Client: The target is Large polyvalent protein associated domain-containing protein, from Bacteria: MAYVSKERKAAVVPNIKKVLKKYGVKGTVKVEHHATLCVTLRKIPVGLFPENQTREESHRDVNVYHIDTHYQDRARDFLSELLDAMKGEEWYDRSDAQYDHFDTAWYNSIRIGEWNKAPELV

The starting minibinder is: MSKKEKRKKVLKKLKKLDDKYFKIFMKEEEEIKNNKEKTRLFNLAKHGLYMVYKYVSYGDYDVAKKILKKIINSKVTPGVKLQAKNILEVIEEV

In silico complex, binder last:
């Protein structure tokens, strides 16, 4: 089953923090339901994302499979680097939904803001 | 109580349930590891629970309920079935 151990989280956190620092972003790294590595972006530099992507909605969940088409320029570069850091070297996905086959090491989630709270623009 | 506050309470309850049943899921996975079809069904049901969490976080309780009922009616391991029933009870209270 998909699973994020404490050791797995600890192995990827340094590179996640490095990417966050590189782009001036503040965020948290949490494991949810033992299976999802979640990075929540809490403070974002003005101009990194278009304003409509940081507005106060419940929260914006990044579709990690479509970063290249949903995001542009520096936001796209940031999210792609962040996702690579979250995967590290041991992430895999051997799933085939057409045959009801699911085999992922863990789920990756990137959130812009939190429930009922837009990110702070700094 | 607002829909947002009810959703927050539901998500807190789901986290407690998941923490309670995590060791049971690990034990069940180990018990079935040499049976490919049981393992496939276990992984399918666990993916379903991940989707349930996601739909609940969007406020899409109807879709979440459909997934949970499918898991409950499957031949997946008892721990995963019981967790699906527990989550369904929490969601149906809202």
């Amino acid at each position: 089953m998909a699973y994020v151990s404490k050791e797995r989280k600890a192995a990827v956190v340094p590179n996640i923090k490095k990417v966050l620092k590189k782009y001036g972003v503040k965020g948290t790294v949490k494991v949810e339901h033992h299976a999802t590595l979640c990075v929540t972006l809490r403070k974002i530099p003005v101009g990194l994302f278009p304003e409509n992507q940081t507005r106060e909605e419940s929260h914006r969940d990044v579709n990690v499979y479509h970063i290249d088409t949903h995001y542009q320029d520096r936001a796209r570069d940031f999210l792609s680097e962040l996702l690579d850091a979250m995967k590290g070297e041991e992430w895999y996905d051997r799933s085939d939904a057409q045959y009801d086959h699911f085999d992922t090491a863990w789920y990756n989630s990137i959130r812009i803001g939190e429930w009922n709270k837009a990110p702070e623009l700094v | 109580m607002s829909k947002k506050e009810k959703r927050k309470k539901v998500l807190k309850k789901l986290k407690k349930l998941d923490d309670k049943y995590f060791k049971i899921f690990m034990k069940e996975e180990e018990e079935i590891k040499n049976n490919k079809e049981k393992t496939r069904l276990f992984n399918l049901a666990k993916h379903g629970l991940y989707m349930v969490y996601k739909y609940v976080s969007y406020g899409d309780y109807d879709v979440a309920k459909k997934i949970l009922k499918k898991i409950i009616n499957s031949k997946v391991t008892p721990g995963v079935k019981l967790q699906a029933k527990n989550i369904l009870e929490v969601i149906e209270e809202v």

Consultant: All structures and changes in binding discussed here are computed predictions, with no measurement to confirm them.

Client: Is predicted binding preserved, improved or reduced with isoleucine in place of the binder's Leu44 and glutamate in place of Tyr53?

Consultant: Greatly reduced. Leu44 rests against the target's Asp100 and Phe102, and Tyr53 against its His33. The variant has no reliable pose, so neither mutation can be singled out. The starting design remains the incumbent, the best so far, on which each variant is built.

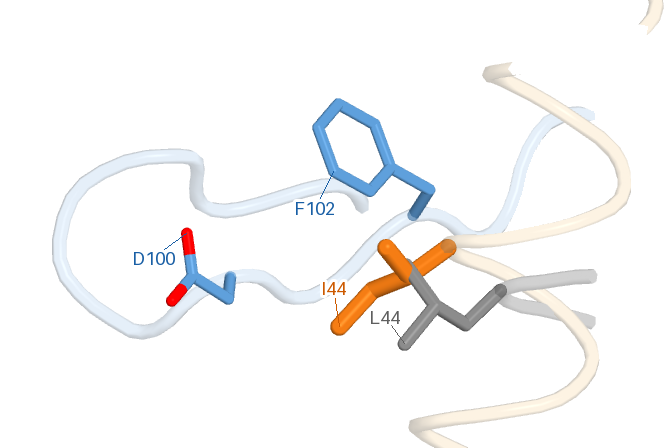
Isoleucine in place of Leu44 near target Asp100 and Phe102, with the old side chain gray, the new one orange and target residues blue. The close-ups each come from a single predicted structure, whose polar contacts are dashed; a bond that most other predictions lack is treated as absent in the text.

Client: Would methionine in place of Asp18 and lysine in place of His47 help or hurt the modelled interaction?

Consultant: Hurt, badly, leaving the binder's placement uncertain. Asp18 lies against target His33, while His47 touches target Phe102 and hydrogen-bonds to target Tyr107. A flexible, charged lysine may be a poor substitute for a ring beside those aromatics.

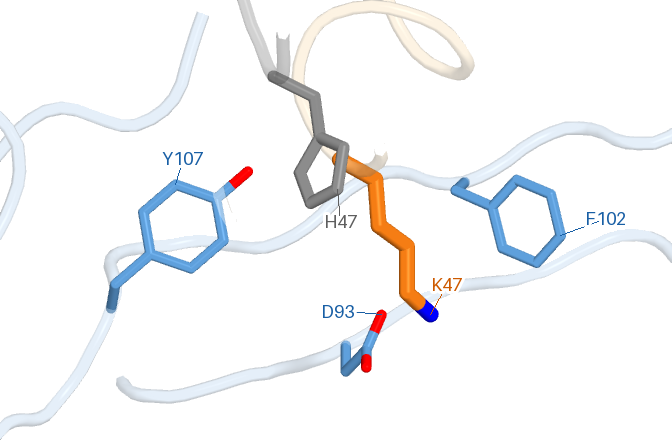
Lysine in place of His47, with target Asp93, Phe102 and Tyr107.

Client: Can lysine in place of Leu14 and glutamate in place of Arg40 be regarded as beneficial?

Consultant: No, they are predicted to be highly detrimental. Leu14 only grazes target His33, and Arg40 only brushes target Tyr99 and Asp100, so the contacts hardly explain why no convincing complex emerges. Repulsion between glutamate and Asp100 is one possibility.

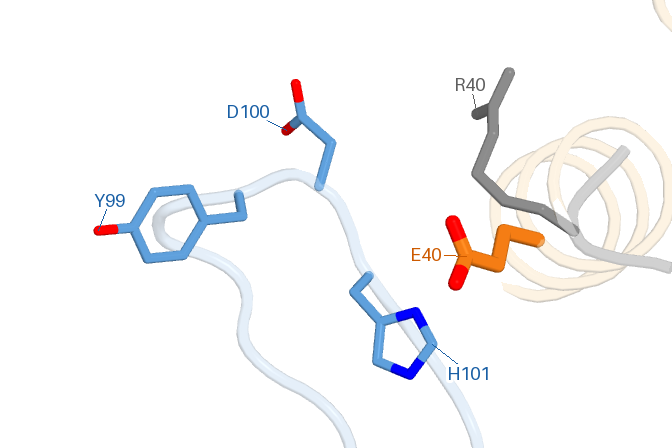
Glutamate in place of Arg40, with target Tyr99, Asp100 and His101.

Client: Does the variant with glutamate in place of Phe22 and tyrosine in place of Arg40 outperform the incumbent in predicted binding?

Consultant: It underperforms by a wide margin, with no trustworthy pose. Phe22 nestles against the target's Met1, Tyr3 and His34. A carboxylate probably cannot replace that broad nonpolar face, though the tyrosine may also contribute.

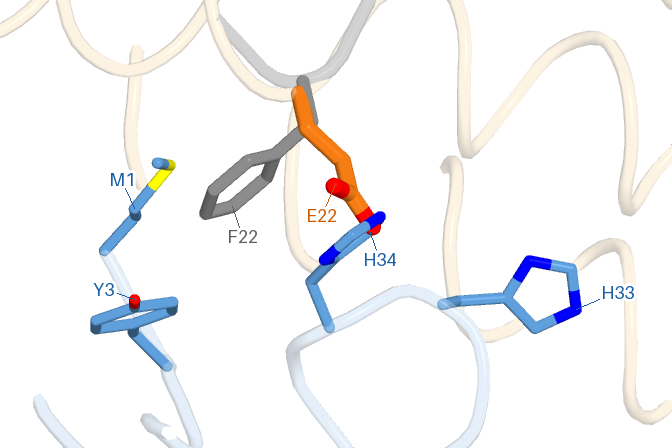
Glutamate in place of Phe22, overlaid on the incumbent's pose, with target Met1, Tyr3, His33 and His34.

Client: Is the variant with alanine in place of Asn43 and asparagine in place of Tyr58 predicted to be the better binder?

Consultant: No, predicted much worse. Asn43 sits at the fringe of target Met1 and Phe102, whereas Tyr58 leans on target Asp61 and hydrogen-bonds to it. Asparagine may be too short to do likewise, but the new geometry is too uncertain to tell.

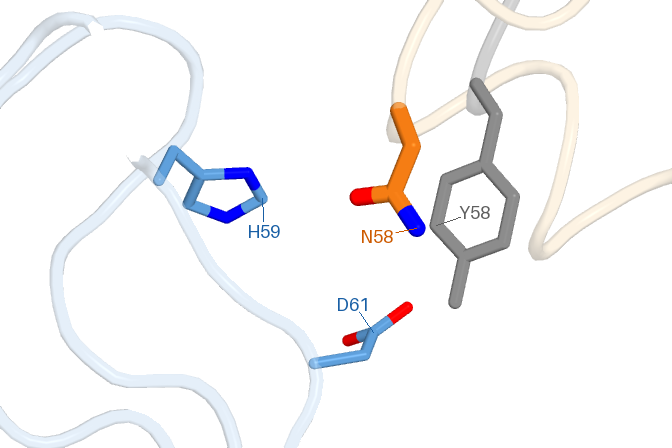
Asparagine in place of Tyr58, with target His59 and Asp61.

Client: Is complex formation favoured or disfavoured by glutamate in place of Arg7 and isoleucine in place of Phe42?

Consultant: Strongly disfavoured, in the prediction. Arg7 lies against target Trp115, and Phe42 against target Met1; their replacements cannot be placed reliably. A tryptophan's face generally suits a cation better than an anion, and isoleucine offers less surface than phenylalanine, so either mutation could be costly.

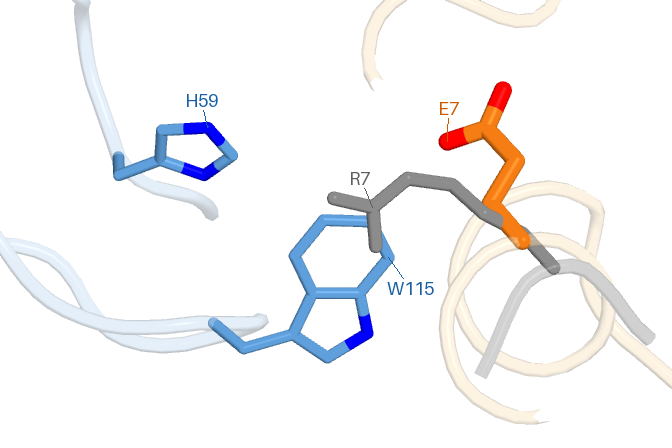
Glutamate in place of Arg7, with target His59 and Trp115.

Client: What happens to predicted binding with lysine in place of Leu44 and proline in place of Gly59?

Consultant: It improves. Lys44 keeps leucine's packing against target Asp100 and Phe102 and adds a salt bridge to Asp100, as suits a hydrocarbon stem with a charged tip. Pro59 lightly touches target Trp115, where glycine has no lasting contact, and may stiffen the binder's loop. Either could help, and both pass into the new incumbent.

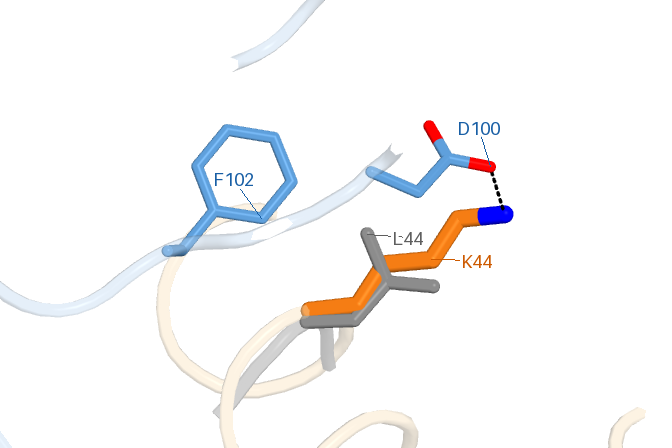
Lysine in place of Leu44, with target Asp100 and Phe102.

Client: Would leucine in place of Lys44 and phenylalanine in place of Tyr53 help or hurt?

Consultant: They are expected to hurt. Leucine retains contact with target Phe102 but gives up Asp100 and the salt bridge. Phenylalanine still meets target His33 but lacks the hydroxyl for the hydrogen bond Tyr53 makes to it in the incumbent. The lost polar contacts plausibly explain the decline.

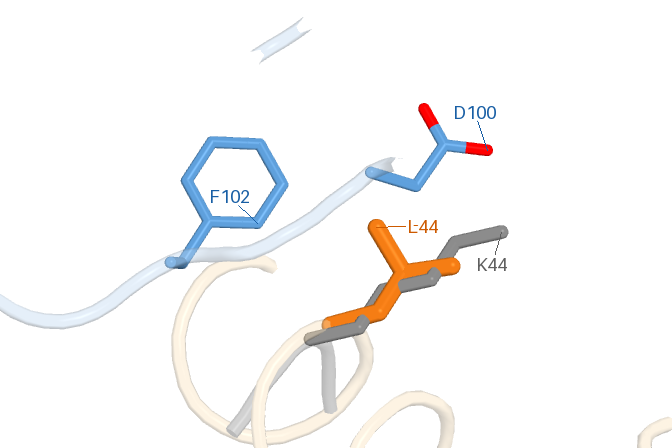
Leucine in place of Lys44, with target Asp100 and Phe102.

Client: Are aspartate in place of Phe22 and lysine in place of Tyr58 beneficial for engaging the target?

Consultant: No, they are computed to be very detrimental. The binder adopts a different pose in which neither new residue holds a contact. Phe22's packing against target Met1, Tyr3 and His34 disappears, as does the backbone hydrogen bond linking the incumbent's Tyr58 to target Trp115.

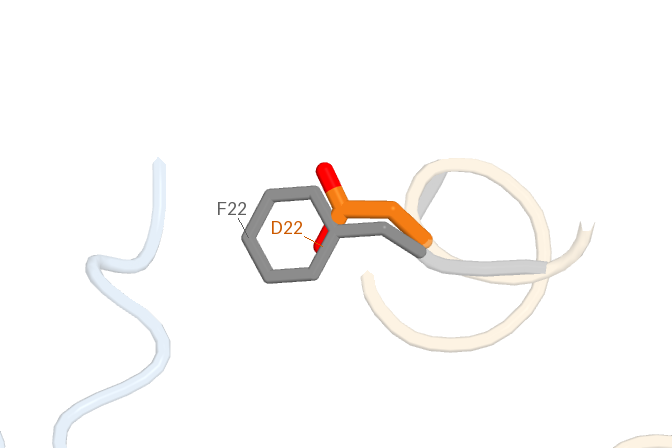
Aspartate in place of Phe22, with the incumbent overlaid on the variant's pose and no target residue near enough to draw.

Client: Is it correct that arginine in place of Lys4, with glutamine in place of Phe22, outperforms the incumbent?

Consultant: No, predicted binding falls far short, and the pose is unresolved. Lys4 touches target Trp115, and arginine at least keeps its charge. Glutamine removes the ring serving target Met1, Tyr3 and His34. Every polar replacement of Phe22 accompanies a large loss, which suggests the ring matters, although none comes alone.

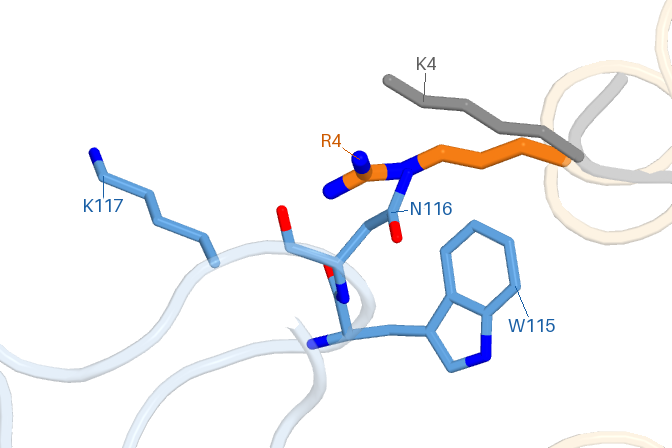
Arginine in place of Lys4, overlaid on the incumbent's pose, with target Trp115, Asn116 and Lys117.

Client: Do glutamate in place of Asp19 and alanine in place of Tyr53 make a better predicted binder?

Consultant: No, a much worse one, without a dependable pose. Asp19 hydrogen-bonds to target His34, and Tyr53 to target His33. Glutamate's extra length may spoil the first bond, while alanine removes both the second bond and the ring's packing.

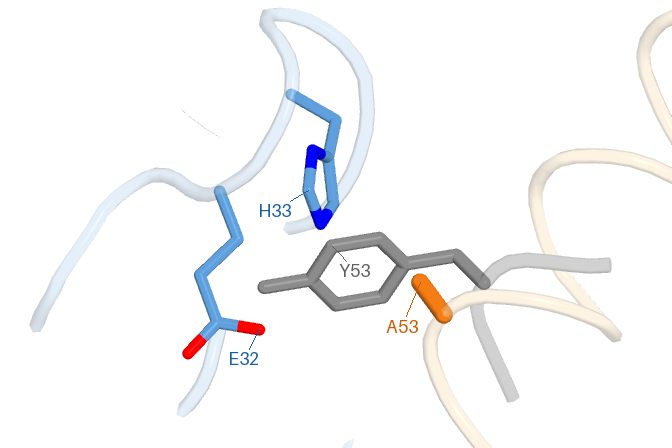
Alanine in place of Tyr53, with target Glu32 and His33.

Client: Is the modelled complex favoured or disfavoured by glutamine in place of Arg7 and isoleucine in place of Lys44?

Consultant: Heavily disfavoured. Gln7 still meets target Trp115, Ile44 still meets target Asp100 and Phe102, and binder Asp18 even gains a hydrogen bond to target His34. But the salt bridge and both positive charges are gone, suggesting that packing alone is not enough here.

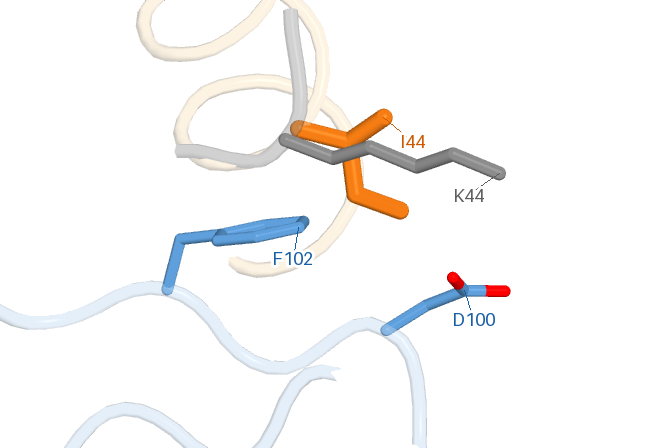
Isoleucine in place of Lys44, with target Asp100 and Phe102.

Client: Is binding expected to be preserved, improved or reduced with isoleucine in place of Leu14 and lysine in place of Asp18?

Consultant: Sharply reduced. Both original residues sit by target His33, Asp18 closely and Leu14 marginally. That histidine may prefer an acidic neighbour to a long cation, but there is no credible pose to check this against.

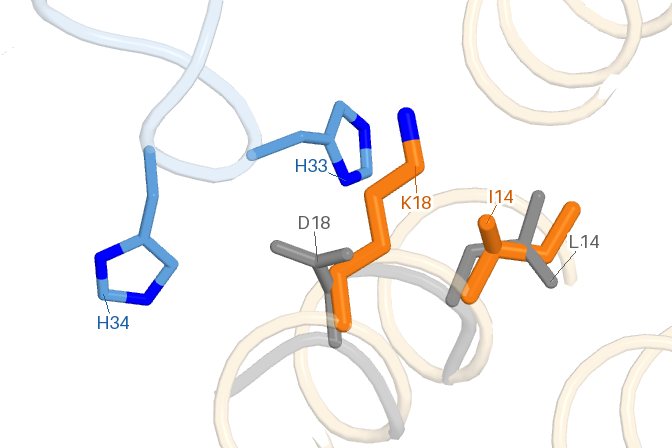
Lysine in place of Asp18 and isoleucine in place of Leu14, overlaid on the incumbent's pose, with target His33 and His34.

Client: Would methionine in place of Tyr50 and phenylalanine in place of Tyr53 help or hurt?

Consultant: Hurt severely, by prediction, and the binder's position becomes doubtful. Methionine removes the flat ring lying against target Tyr107, and phenylalanine cannot keep the hydrogen bond to target His33. Either loss could matter.

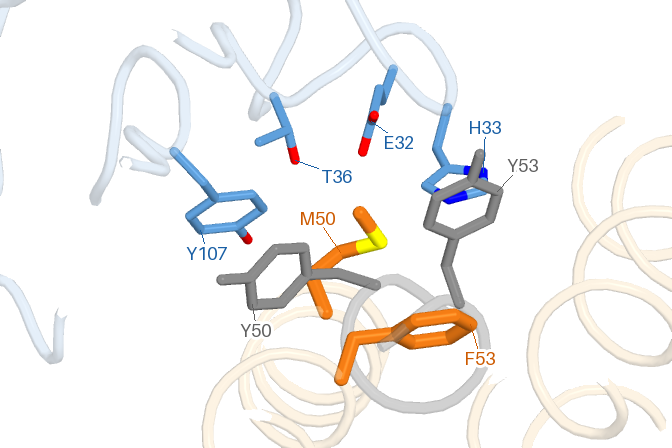
Methionine in place of Tyr50 and phenylalanine in place of Tyr53, with target Glu32, His33, Thr36 and Tyr107.

Client: Can methionine in place of Lys4 and histidine in place of Tyr50 be regarded as beneficial?

Consultant: Yes, they are predicted to be beneficial, and both join the incumbent. Met4 rests on target Trp115 and His50 on target Tyr107, just as their predecessors do, so the contacts do not explain the gain. Uncharged methionine may suit the tryptophan, and histidine keeps a flat ring beside the tyrosine.

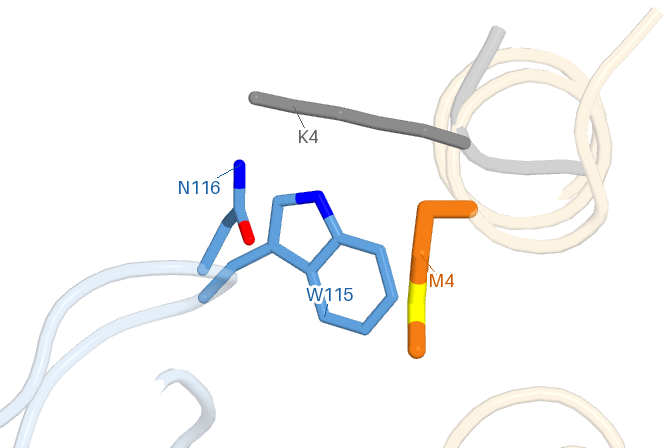
Methionine in place of Lys4, with target Trp115 and Asn116.

Client: Does glutamine in place of Lys46, with tyrosine in place of His47, outperform that incumbent?

Consultant: It does in predicted binding, and both mutations carry forward. Gln46 maintains contact with target Met1. Tyr47 stays against target Phe102 and trades histidine's hydrogen bond to target Tyr107 for packing, while binder Met26 loses touch with Met1. The larger ring may fit this aromatic patch better, though its effect cannot be separated from glutamine's.

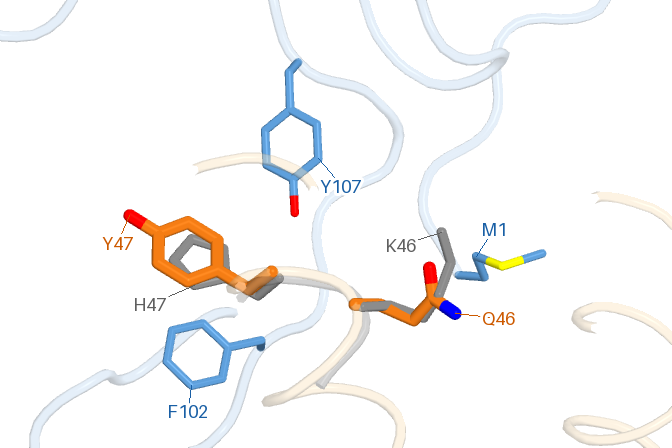
Tyrosine in place of His47 and glutamine in place of Lys46, with target Met1, Phe102 and Tyr107.

Client: Is the variant with glycine in place of Asp19 and glutamine in place of His50 predicted to bind better?

Consultant: No, far worse. Gln50 keeps contact with target Tyr107, adds target Ala35 and hydrogen-bonds to target Thr36. Glycine, however, loses the bond to target His34 and may loosen the binder's first helix. That, or losing the ring at position 50, apparently outweighs the added contacts.

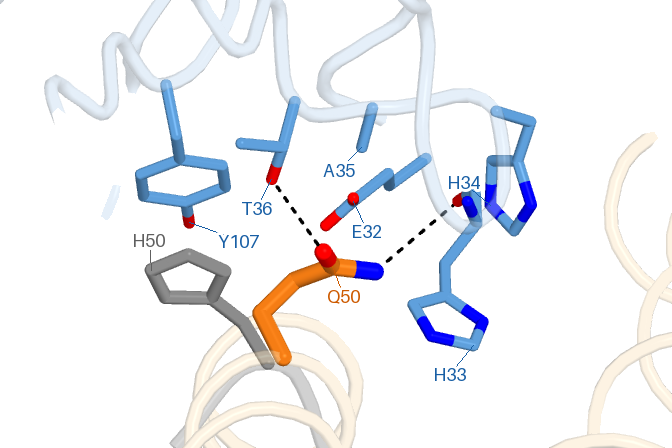
Glutamine in place of His50, with target Glu32, His33, His34, Ala35, Thr36 and Tyr107.

Client: Do glycine in place of Lys44 and asparagine in place of Gln46 favour or disfavour complex formation?

Consultant: They are predicted to disfavour it. Asn46 still reaches target Met1, but Gly44 scarcely meets target Phe102 and loses both packing and salt bridge with target Asp100. The missing lysine seems the likelier cause.

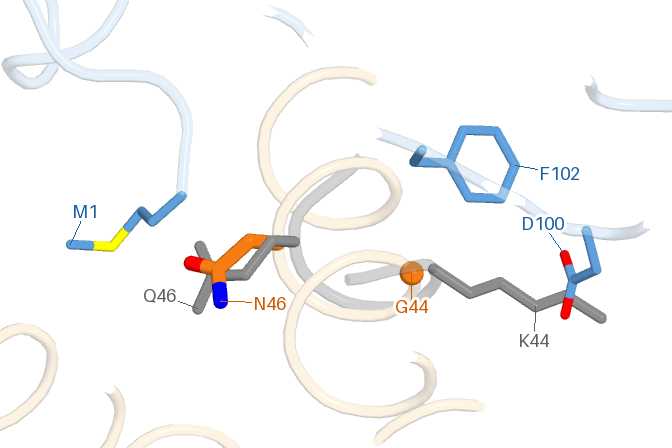
Glycine in place of Lys44 and asparagine in place of Gln46, with target Met1, Asp100 and Phe102.

Client: Is computed binding preserved, improved or reduced with tyrosine in place of Asp19 and aspartate in place of Glu29?

Consultant: Greatly reduced. Tyr19 loses the hydrogen bond to target His34, and Asp29, perhaps too short, loses the one to target Met1's backbone. The binder shifts: its Lys8 and Leu11 pick up target Asn116 and Trp115 respectively, and its Asp18 bonds to target His33's backbone. Meanwhile its Met4 leaves Trp115, and its Phe22 and Gln46 leave Met1.

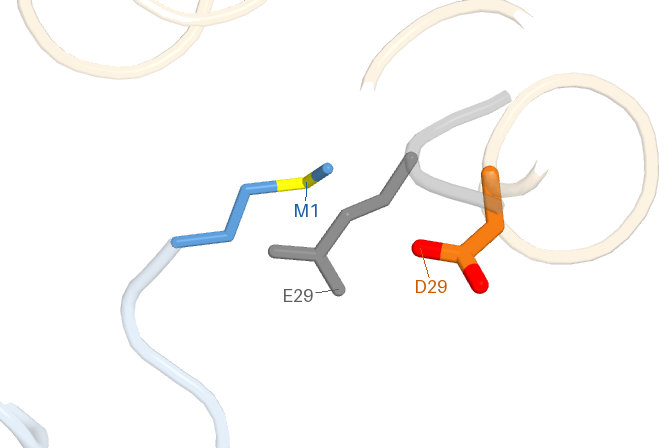
Aspartate in place of Glu29 near target Met1, with the incumbent overlaid on the variant's pose.

Client: Which design comes out best overall?

Consultant: The one carrying Met4, Lys44, Gln46, Tyr47, His50 and Pro59. It has a confidently modelled interface and is predicted to bind far better than the start. Its sequence is: MSKMEKRKKVLKKLKKLDDKYFKIFMKEEEEIKNNKEKTRLFNKAQYGLHMVYKYVSYPDYDVAKKILKKIINSKVTPGVKLQAKNILEVIEEV

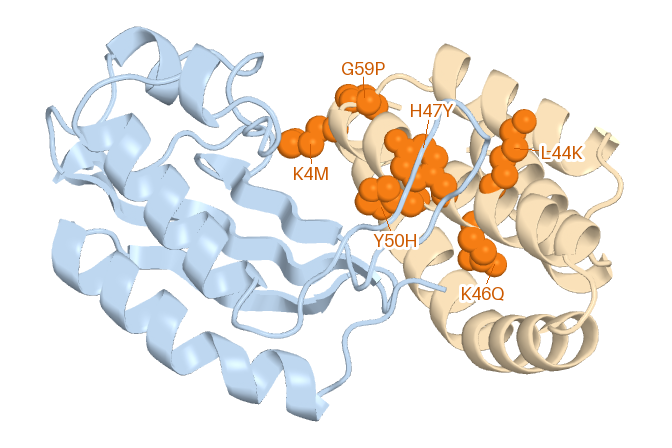
The whole final complex, with the target pale blue, the binder pale orange and side chains that differ from the start as orange spheres.

Client: What does this target want from a binder?

Consultant: Since the mutations come in pairs, preferences at single positions are inferences. On the binder's second helix, the predictions favour positive charge facing target Asp100, which forms salt bridges with both Lys44 and Arg40 in the final design. They also favour rings at the target's Phe102 and Tyr107 patch, with tyrosine at 47 and histidine at 50.

Around target Met1, they favour the binder's aromatic Phe22 and Phe42, alongside Phe25 and Gln46, with Glu29 long enough to reach the backbone. Target His33 and His34 appear to suit the short acids Asp18 and Asp19. Binder Tyr53 seems worth keeping too, although it is not among the final contacts. Target Trp115 is met by the binder's Met4, Arg7 and Pro59, plus a backbone hydrogen bond with Tyr58.

The predictions argue against polar replacements for Phe22, removing positive charge at 7, 40 or 44, giving up the rings at 47, 50 or 58, and altering the acids at 18, 19 and 29, even where a swap preserves the charge.